The target is an ArnR1-like winged helix-turn-helix domain-containing protein from Candidatus Lokiarchaeota, and the binder is a 126-residue nanobody.

Target sequence, possibly a single domain: MTLKNSANINPPLSDSEIEELTSFKYLLGDFGIQIASAIYKGAQNDDAIMMLSGVPMVCVTGRLPVLINLKLVEIIDSKYMITQKGCNFLKCINEC

Starting nanobody: QVQLQESGGGLVAAGGSLRLSCAASGNISSFLVMGWYRQAPGKERELVASIFVNGVTEYADSVKGRFTISRDNAKNTVYLAMASLKPEDTAVYYCAAIGQGPGFYRYTSPEAYKYWGQGTQVTVSS

Predicted starting complex, target first:
């Protein structure tokens, strides 16, 4: 009954997690996905998001609250930051 | 007032390798994007590799798996390692950067880039 040390494995996404993240694709649309991708690349403010995403500023400001509500993006010290869920989302839609 | 200087171009046989360097006069960790463009005779400039402020990289499909962009912040230098070179890689290669501040164009457009090097010729013989 010796428990082997549990593996330090990053768990793969479950089927339900994949389904949830895939459904965000339709909620966010192309603009929301492009904004999340820009933040993933290191854009931390509206101007940098516009330059990395190509999304018009009015749409950037309109979509950001949705991304934050879905917990794909968070604000730390007045900067937009991608969350782990946001990283998982972007990986899922790129591979799914 | 940032200056970019490419080096490492030259003549190489098909299947060979080269490494291009882009030395910057300013702190490269402050750039939103640094990238390598190339322009073959009679063609438009093509973005072949990008490195973003957070270190994420992107590649054009034509070079993916053969080229690697990287940076050394301590040396203020960005590199393009080019392997398995083909005659169609023959071009002038330009280093370019997007600084902080407002911009109108997406990073895939050359108009987004404020800073450009003079270019270095890469010629791949068959």
């Amino acid at each position: 009954m010796t428990l082997k040390n549990s593996a330090n494995i990053n768990p793969p996404l479950s089927d339900s997690e994949i389904e949830e993240l895939t459904s965000f694709k339709y909620l966010l649309g192309d603009f929301g996905i492009q904004i999340a991708s820009a933040i993933y690349k290191g854009a931390q403010n509206d101007d940098a998001i516009m330059m990395l995403s190509g999304v018009p500023m009015v749409c950037v400001t309109g979509r950001l609250p949705v991304l934050i509500n879905l917990k794909l993006v968070e604000i730390i010290d007045s900067k937009y930051m991608i969350t782990q869920k946001g990283c998982n989302f972007l990986k899922c839609i790129n591979e799914c | 007032q940032v200056q970019l200087q490419e080096s490492g171009g030259g003549l190489v046989a098909a299947g060979g390798s080269l490494r291009l360097s882009c030395a910057a006069s300013g702190n490269i960790s402050s750039f939103l994007v640094m990238g390598w463009y190339r322009q073959a005779p009679g063609k438009e400039r093509e973005l072949v590799a990008s490195i973003f402020v957070n270190g994420v990289t992107e590649y054009a499909d034509s070079v993916k798996g053969r080229f690697t962009i990287s940076r050394d912040n301590a040396k203020n230098t960005v590199y393009l390692a080019m392997a398995s070179l083909k005659p169609e890689d023959t071009a002038v290669y330009y280093c370019a950067a997007i600084g902080q501040g407002p911009g109108f164009y997406r990073y895939t457009s050359p108009e987004a880039y404020k800073y450009w090097g003079q270019g270095t010729q890469v010629t791949v013989s068959s």

The site comprises the target's helical residues Tyr40, Lys41, Asp47, Ala48 and Met50 to Ser53, with Gly42, Ala43 and Gly54 in loops. Numbering runs sequentially along each chain and follows no antibody scheme. Every verdict on binding comes from a prediction, as does every structure, and none is measured.

The nanobody starts with contacts from Leu32 in CDR1; Phe52, Val53, Asn54, Val56 and Glu58 in CDR2; and Ile98, Arg106 and Tyr107 in CDR3. Each mutant is built on and compared with the baseline, the best design so far. Residues below belong to the binder unless marked as the target's.

## Mutant 1

Do Phe52Glu, Glu58Tyr and Arg106Asn weaken the interaction? Yes, predicted binding is far weaker.

In the baseline, Phe52 lies against target Lys41 and Leu52, Glu58 forms a salt bridge with that lysine, and Arg106 rests on target Ser53 and Gly54. The mutant cannot be placed reliably, perhaps because it gives up nonpolar packing and a charge pair together.

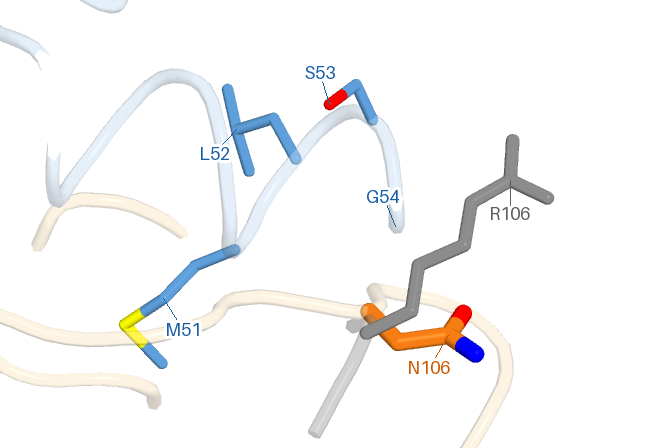
Arg106Asn on the baseline pose near target Ser53 and Gly54, with the old side chain gray, the new one orange and target residues blue. Each close-up shows one of several predicted models, with close polar atoms joined by dashes; a bond that most other predictions lack is treated as absent in the text.

## Mutant 2

Is binding enhanced by Leu32Ala, Phe52His and Asn54Asp? No, it is predicted to be greatly diminished.

Leu32 normally touches target Ala48, Met51 and Leu52, while Asn54 hydrogen-bonds to the backbone of target Tyr40. No dependable pose emerges. Alanine has less reach, histidine is more polar, and aspartate lacks asparagine's hydrogen-bond donor, so any of them could contribute.

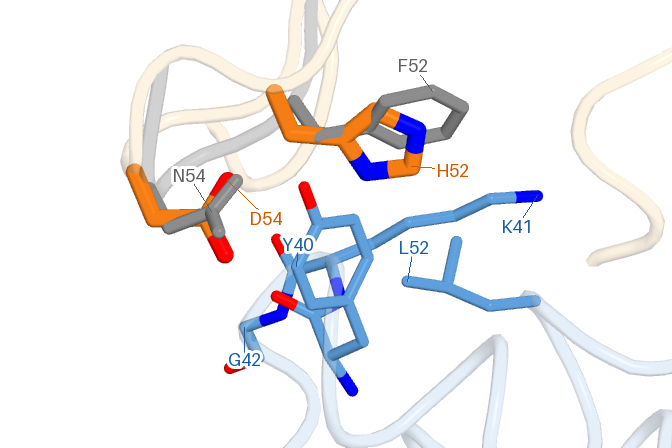
Asn54Asp and Phe52His on the baseline pose, with target Tyr40, Lys41 and Leu52.

## Mutant 3

True or false: Asn54Ser, Ile98Val and Tyr107Val make a weaker binder. False; predicted binding barely shifts, and the baseline stays.

Ser54 keeps the hydrogen bond to target Tyr40 and adds one to the backbone of target Lys41, but no longer touches target Gly42. Both valines meet target Met51, although position 107 loses its backbone bond there and Arg106 leaves target Ser53. Gains and losses may cancel.

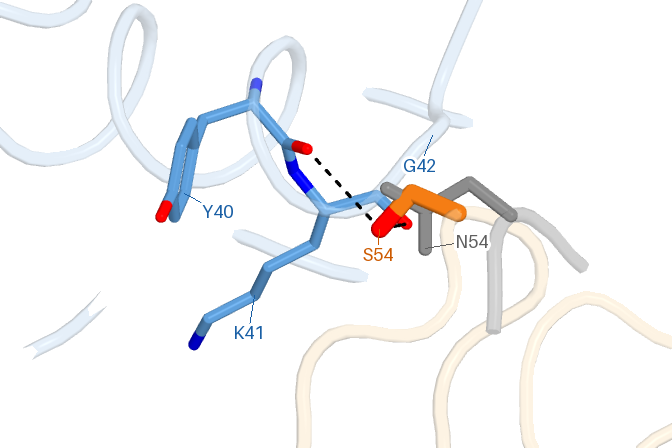
Asn54Ser beside target Tyr40, Lys41 and Gly42.

## Mutant 4

After Leu32Pro and Tyr107Trp, does binding go down? Yes, it drops steeply in the prediction.

Tyr107 ordinarily leans on target Leu52 and bonds backbone to backbone with target Met51. The new contacts are uncertain, but proline may distort CDR1 at its hydrophobic contact, and tryptophan may be too bulky.

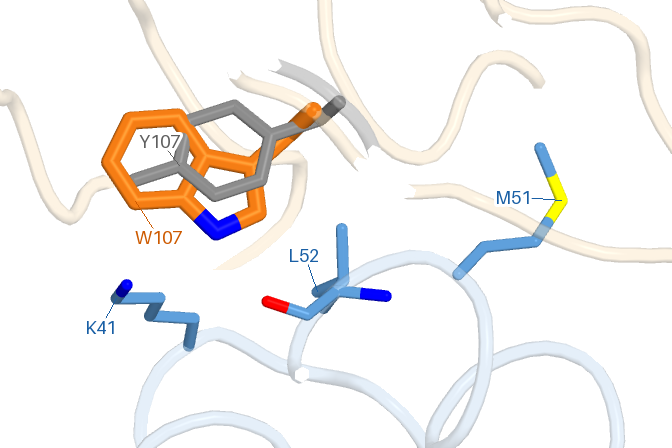
Tyr107Trp on the baseline pose, with target Lys41, Met51 and Leu52.

## Mutant 5

Are Phe52Glu and Arg106Val bad news for binding? Yes, predicted binding suffers badly.

The mutant finds no convincing position. Glutamate puts charge where a ring covered target Lys41 and Leu52, and valine may fall short of target Ser53 and Gly54. Glu58 is untouched, so keeping the salt-bridge partner is not enough.

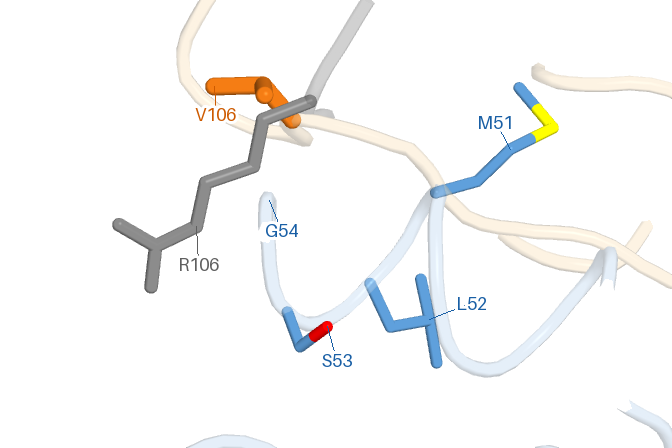
Arg106Val on the baseline pose, with target Met51 to Gly54.

## Mutant 6

Do Asn54Asp and Tyr105Phe weaken the interaction? Yes, the modelled interaction is much weaker.

Tyr105 only grazes target Met51, whereas Asn54 bonds to the target backbone at Tyr40 and Lys41. Suspicion therefore falls on aspartate, whose charge would sit poorly beside backbone carbonyls, though there is no reliable pose to confirm this.

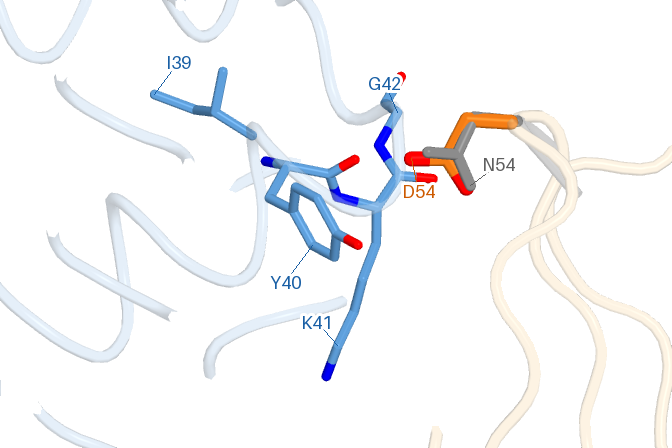
Asn54Asp on the baseline pose, with target Ile39 to Gly42.

## Mutant 7

Is binding enhanced by Leu32Phe and Arg106Pro? No, computed binding is diminished.

Neither new side chain can be located with confidence. Phenylalanine remains hydrophobic but may fit target Ala48, Met51 and Leu52 less well than leucine. Proline could also bend CDR3 where arginine met target Ser53 and Gly54.

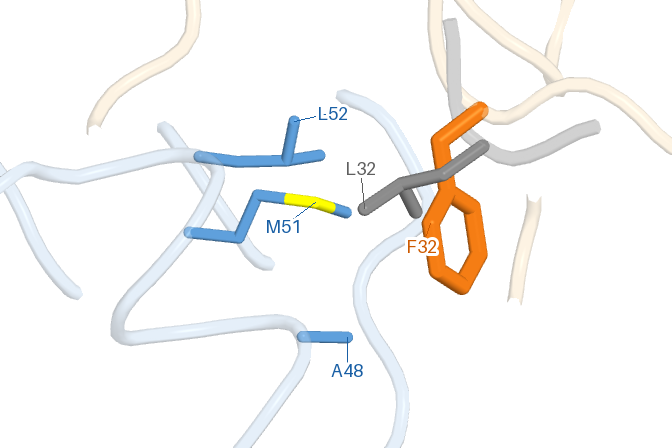
Leu32Phe beside target Ala48, Met51 and Leu52.

## Mutant 8

True or false: Asn54Asp, Glu58Met and Arg106Tyr make a weaker binder. True, it is predicted to be far weaker.

The bound arrangement is unresolved. Methionine cannot replace the salt bridge to target Lys41, and aspartate again removes a donor near target Tyr40. A negative charge at position 54 seems no substitute for one at 58, though the tyrosine may also matter.

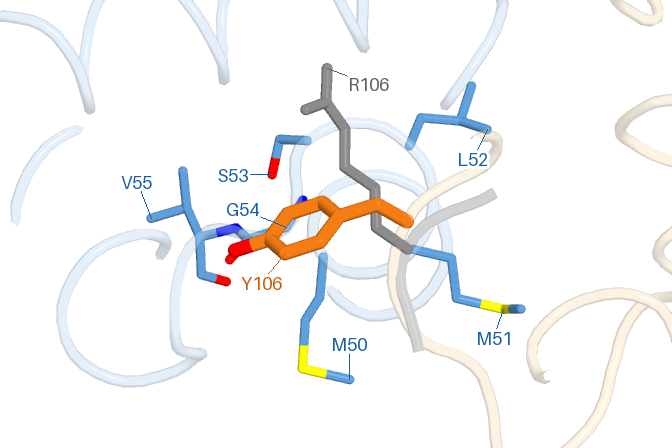
Arg106Tyr on the baseline pose, with target Met50 to Val55.

## Mutant 9

With Leu32Phe, Tyr105Arg and Tyr107Phe, does binding go down? Yes, predicted binding falls sharply.

All three original residues lie by target Met51, Tyr105 only marginally. A larger ring at 32, a new charge at 105 or the lost hydroxyl at 107 might disturb this patch, but without a trustworthy pose the cause stays open.

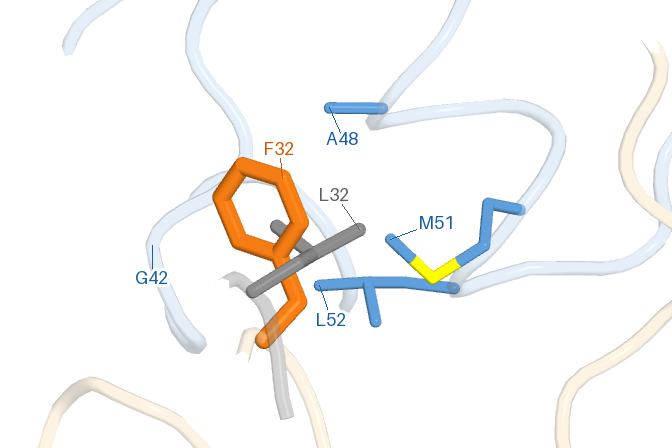
Leu32Phe with target Gly42, Ala48, Met51 and Leu52.

## Mutant 10

Are Val53Ile and Pro102Ser bad news for binding? No, good news: predicted binding rises, and both mutations enter the baseline.

Ile53 rests on target Gly42 as valine did, and its extra carbon may better cover the backbone that glycine leaves exposed. Ser102 brushes target Asp47, like proline before it, and now target Met51 too. These small changes do not clearly explain the gain or show which mutation supplies it.

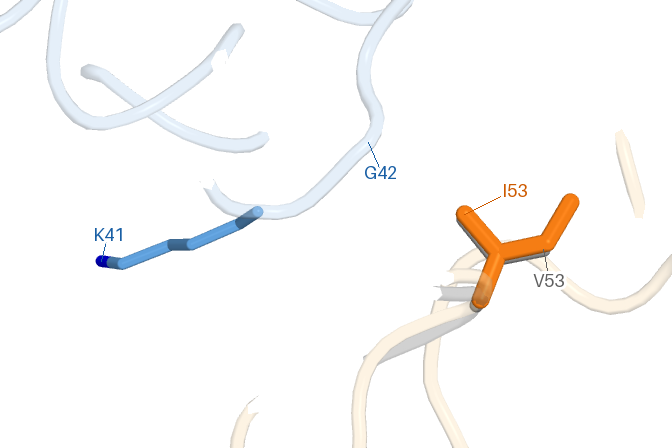
Val53Ile beside target Lys41 and Gly42.

## Mutant 11

Do Phe52Pro, Tyr107Pro and Ala112Pro weaken the interaction? Yes, it is predicted to weaken.

The nanobody shifts on the target. Pro52 keeps target Lys41 but loses target Leu52, Pro107 trades target Met51 and Leu52 for target Asp47, and position 112 loses its faint touch on target Met51. Leu32 slides from target Ala48 and Met51 to target Gly42 and Ala43. Poorer coverage of the hydrophobic patch plausibly accounts for the decline.

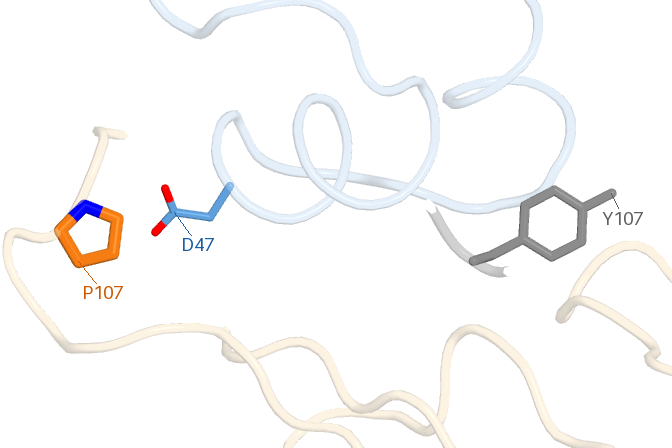
Tyr107Pro near target Asp47, with the old binder laid onto the new pose.

## Mutant 12

Is binding enhanced by Phe52Asp, Ile53Pro and Ser102Pro? No, modelled binding is severely diminished.

No clear pose results. Aspartate is a short, charged replacement for the ring against target Lys41 and Leu52, and proline may reshape CDR2 over target Gly42. Ser102Pro simply restores the starting residue, making the CDR2 mutations likelier causes.

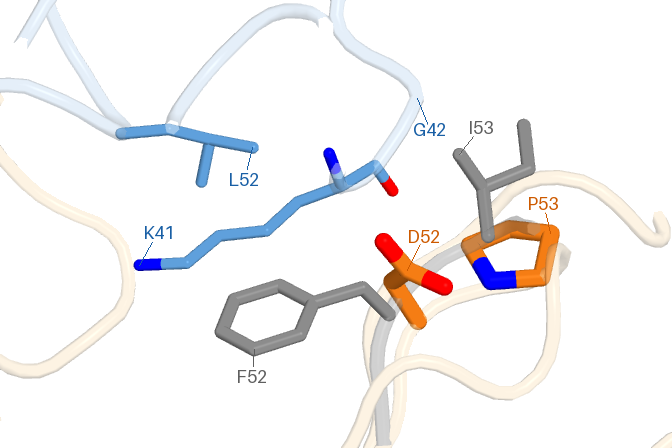
Phe52Asp and Ile53Pro on the baseline pose, with target Lys41, Gly42 and Leu52.

## Mutant 13

True or false: Phe31Leu, Asn54Ser and Gly99Ser make a weaker binder. False, it becomes a stronger predicted binder, and all three join the baseline.

Ser54 retains the bond to target Tyr40 and gains hydrogen bonding to the backbone of target Lys41, while giving up target Gly42. A small hydroxyl appears to suit this exposed backbone. Leu32 also loses touch with target Met51.

Yet Asn54Ser brought no net gain alongside the valines of mutant 3, so it cannot take sole credit. Positions 31 and 99 have no lasting target contact before or after, but might influence loop shape.

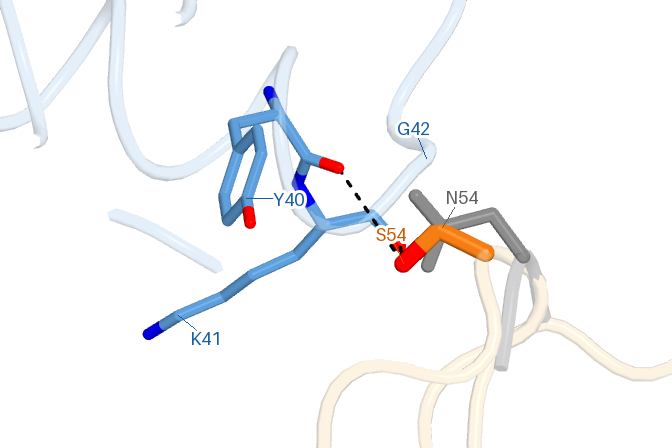
Asn54Ser with target Tyr40, Lys41 and Gly42.

## Mutant 14

After Glu58Gly and Gly103Ala, does binding go down? Yes, computed binding goes down a long way.

Glycine removes the carboxylate that pairs with target Lys41. Alanine adds a methyl where Gly103 skims target Asp47, Met50 and Met51. With the mutant's placement uncertain, either lost attraction or crowding is plausible.

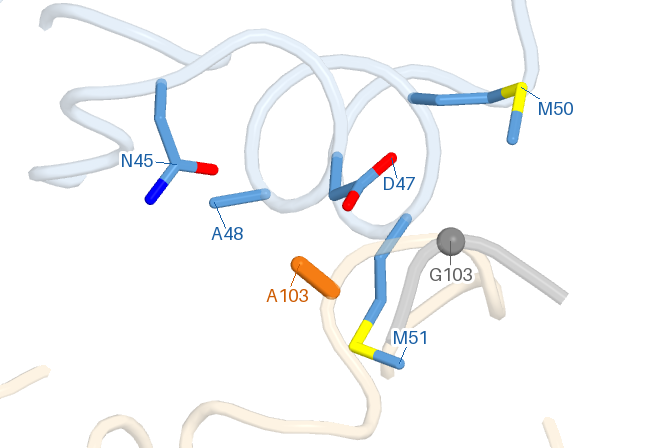
Gly103Ala on the baseline pose, with target Asp47, Met50 and Met51.

## Mutant 15

Do Phe52Leu, Ser54Glu and Tyr107Leu spell trouble for binding? Yes, predicted binding suffers heavily.

Both aromatic rings that touched target Leu52 are gone, and a long acid replaces the serine bonded to target Tyr40 and Lys41. No credible pose is found. The result echoes the Asn54Asp mutants, although the leucines may contribute.

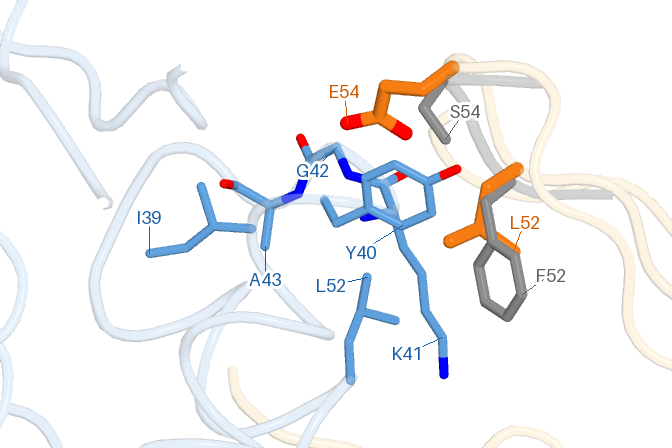
Ser54Glu and Phe52Leu on the baseline pose, with target Tyr40, Lys41 and Leu52.

## Mutant 16

Do Leu32His and Gly103Asp weaken the interaction? Yes, the prediction is far weaker.

The new geometry is not established. Histidine brings polarity to leucine's nonpolar contact with target Ala48 and Leu52, while aspartate at 103 could be repelled by nearby target Asp47.

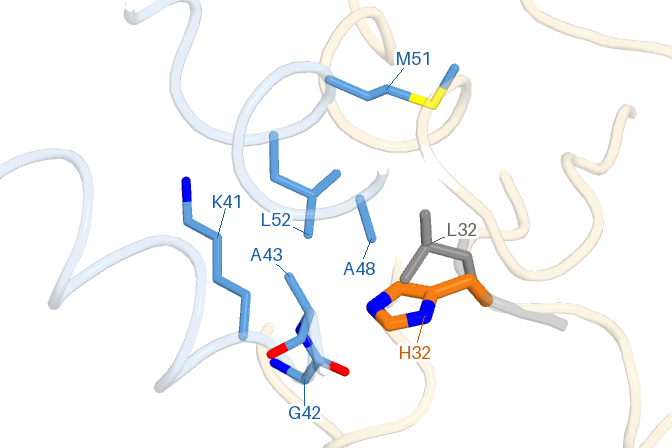
Leu32His on the baseline pose, with target Ala48, Met51 and Leu52.

## Mutant 17

Is binding enhanced by Gly101Asp and Gly103Ser? No, it is predicted to diminish.

Gly101 lightly touches target Asp47, Ala48 and Met51, whereas Asp101 holds no steady contact. Ser103 still grazes target Met51 but loses target Asp47 and Met50. Charge repulsion or added bulk may keep this loop from lying close to the helix.

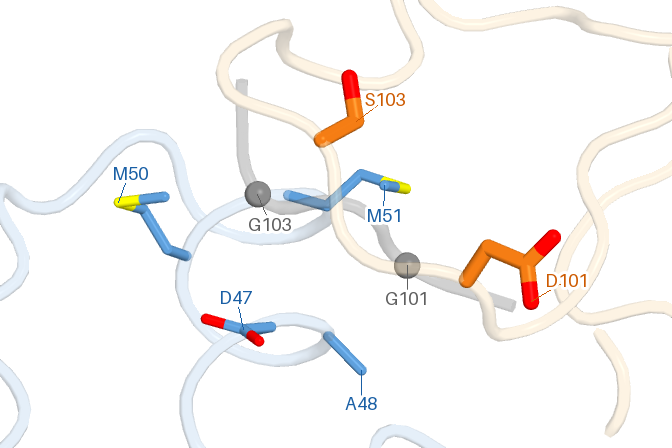
Gly103Ser and Gly101Asp with target Asp47, Ala48, Met50 and Met51.

## Mutant 18

True or false: Val56Pro and Glu58Thr make a weaker binder. True, modelled binding becomes much weaker.

In the baseline, Val56 sits against target Tyr40 and Lys41, and Glu58 pairs with the lysine's charge. The mutant has no well-defined pose. Threonine cannot make that salt bridge, and proline may disturb the strand carrying both positions.

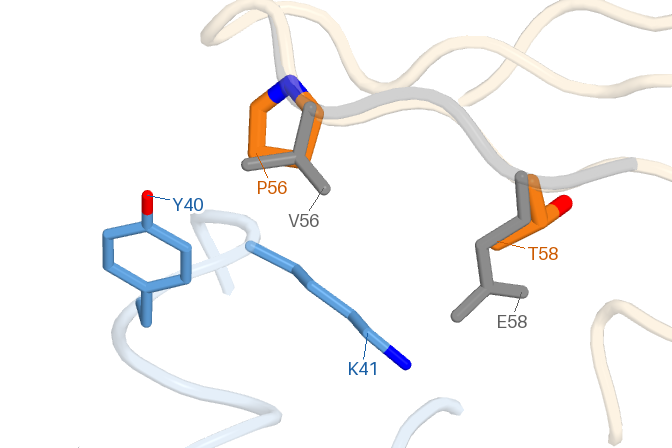
Val56Pro and Glu58Thr on the baseline pose, with target Tyr40 and Lys41.

## What the target asks for

The best design is mutant 13, carrying Phe31Leu, Val53Ile, Asn54Ser, Gly99Ser and Pro102Ser. Its predicted binding is far better than the starting nanobody's, with moderate confidence in the modelled interface.

Final sequence: QVQLQESGGGLVAAGGSLRLSCAASGNISSLLVMGWYRQAPGKERELVASIFISGVTEYADSVKGRFTISRDNAKNTVYLAMASLKPEDTAVYYCAAISQGSGFYRYTSPEAYKYWGQGTQVTVSS

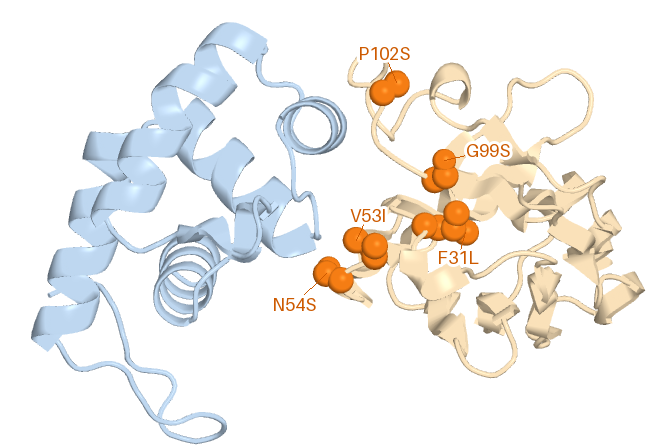
The final complex, with the target pale blue, the binder pale orange and side chains that differ from the start as orange spheres.

Every mutant combines mutations, so preferences at single positions are inferences. The predictions favor a CDR2 that surrounds target Lys41: aromatic Phe52 and nonpolar Val56 for packing, Glu58 for its charge, and a small neutral hydrogen-bond donor at 54 for the adjoining backbone. A branched nonpolar residue at 53 covers target Gly42.

Over target Ala48, Met51 and Leu52, they favor hydrophobic cover from Leu32, Ile98 and Tyr107, although valines at 98 and 107 are tolerated in one combination. Arg106 borders target Gly54, and glycines at 101 and 103 appear to let CDR3 lie close.

They disfavor acids at 52 or 54 or near target Asp47, loss of Glu58, the smaller, bulkier or polar replacements tried for Leu32, and new prolines at contact positions.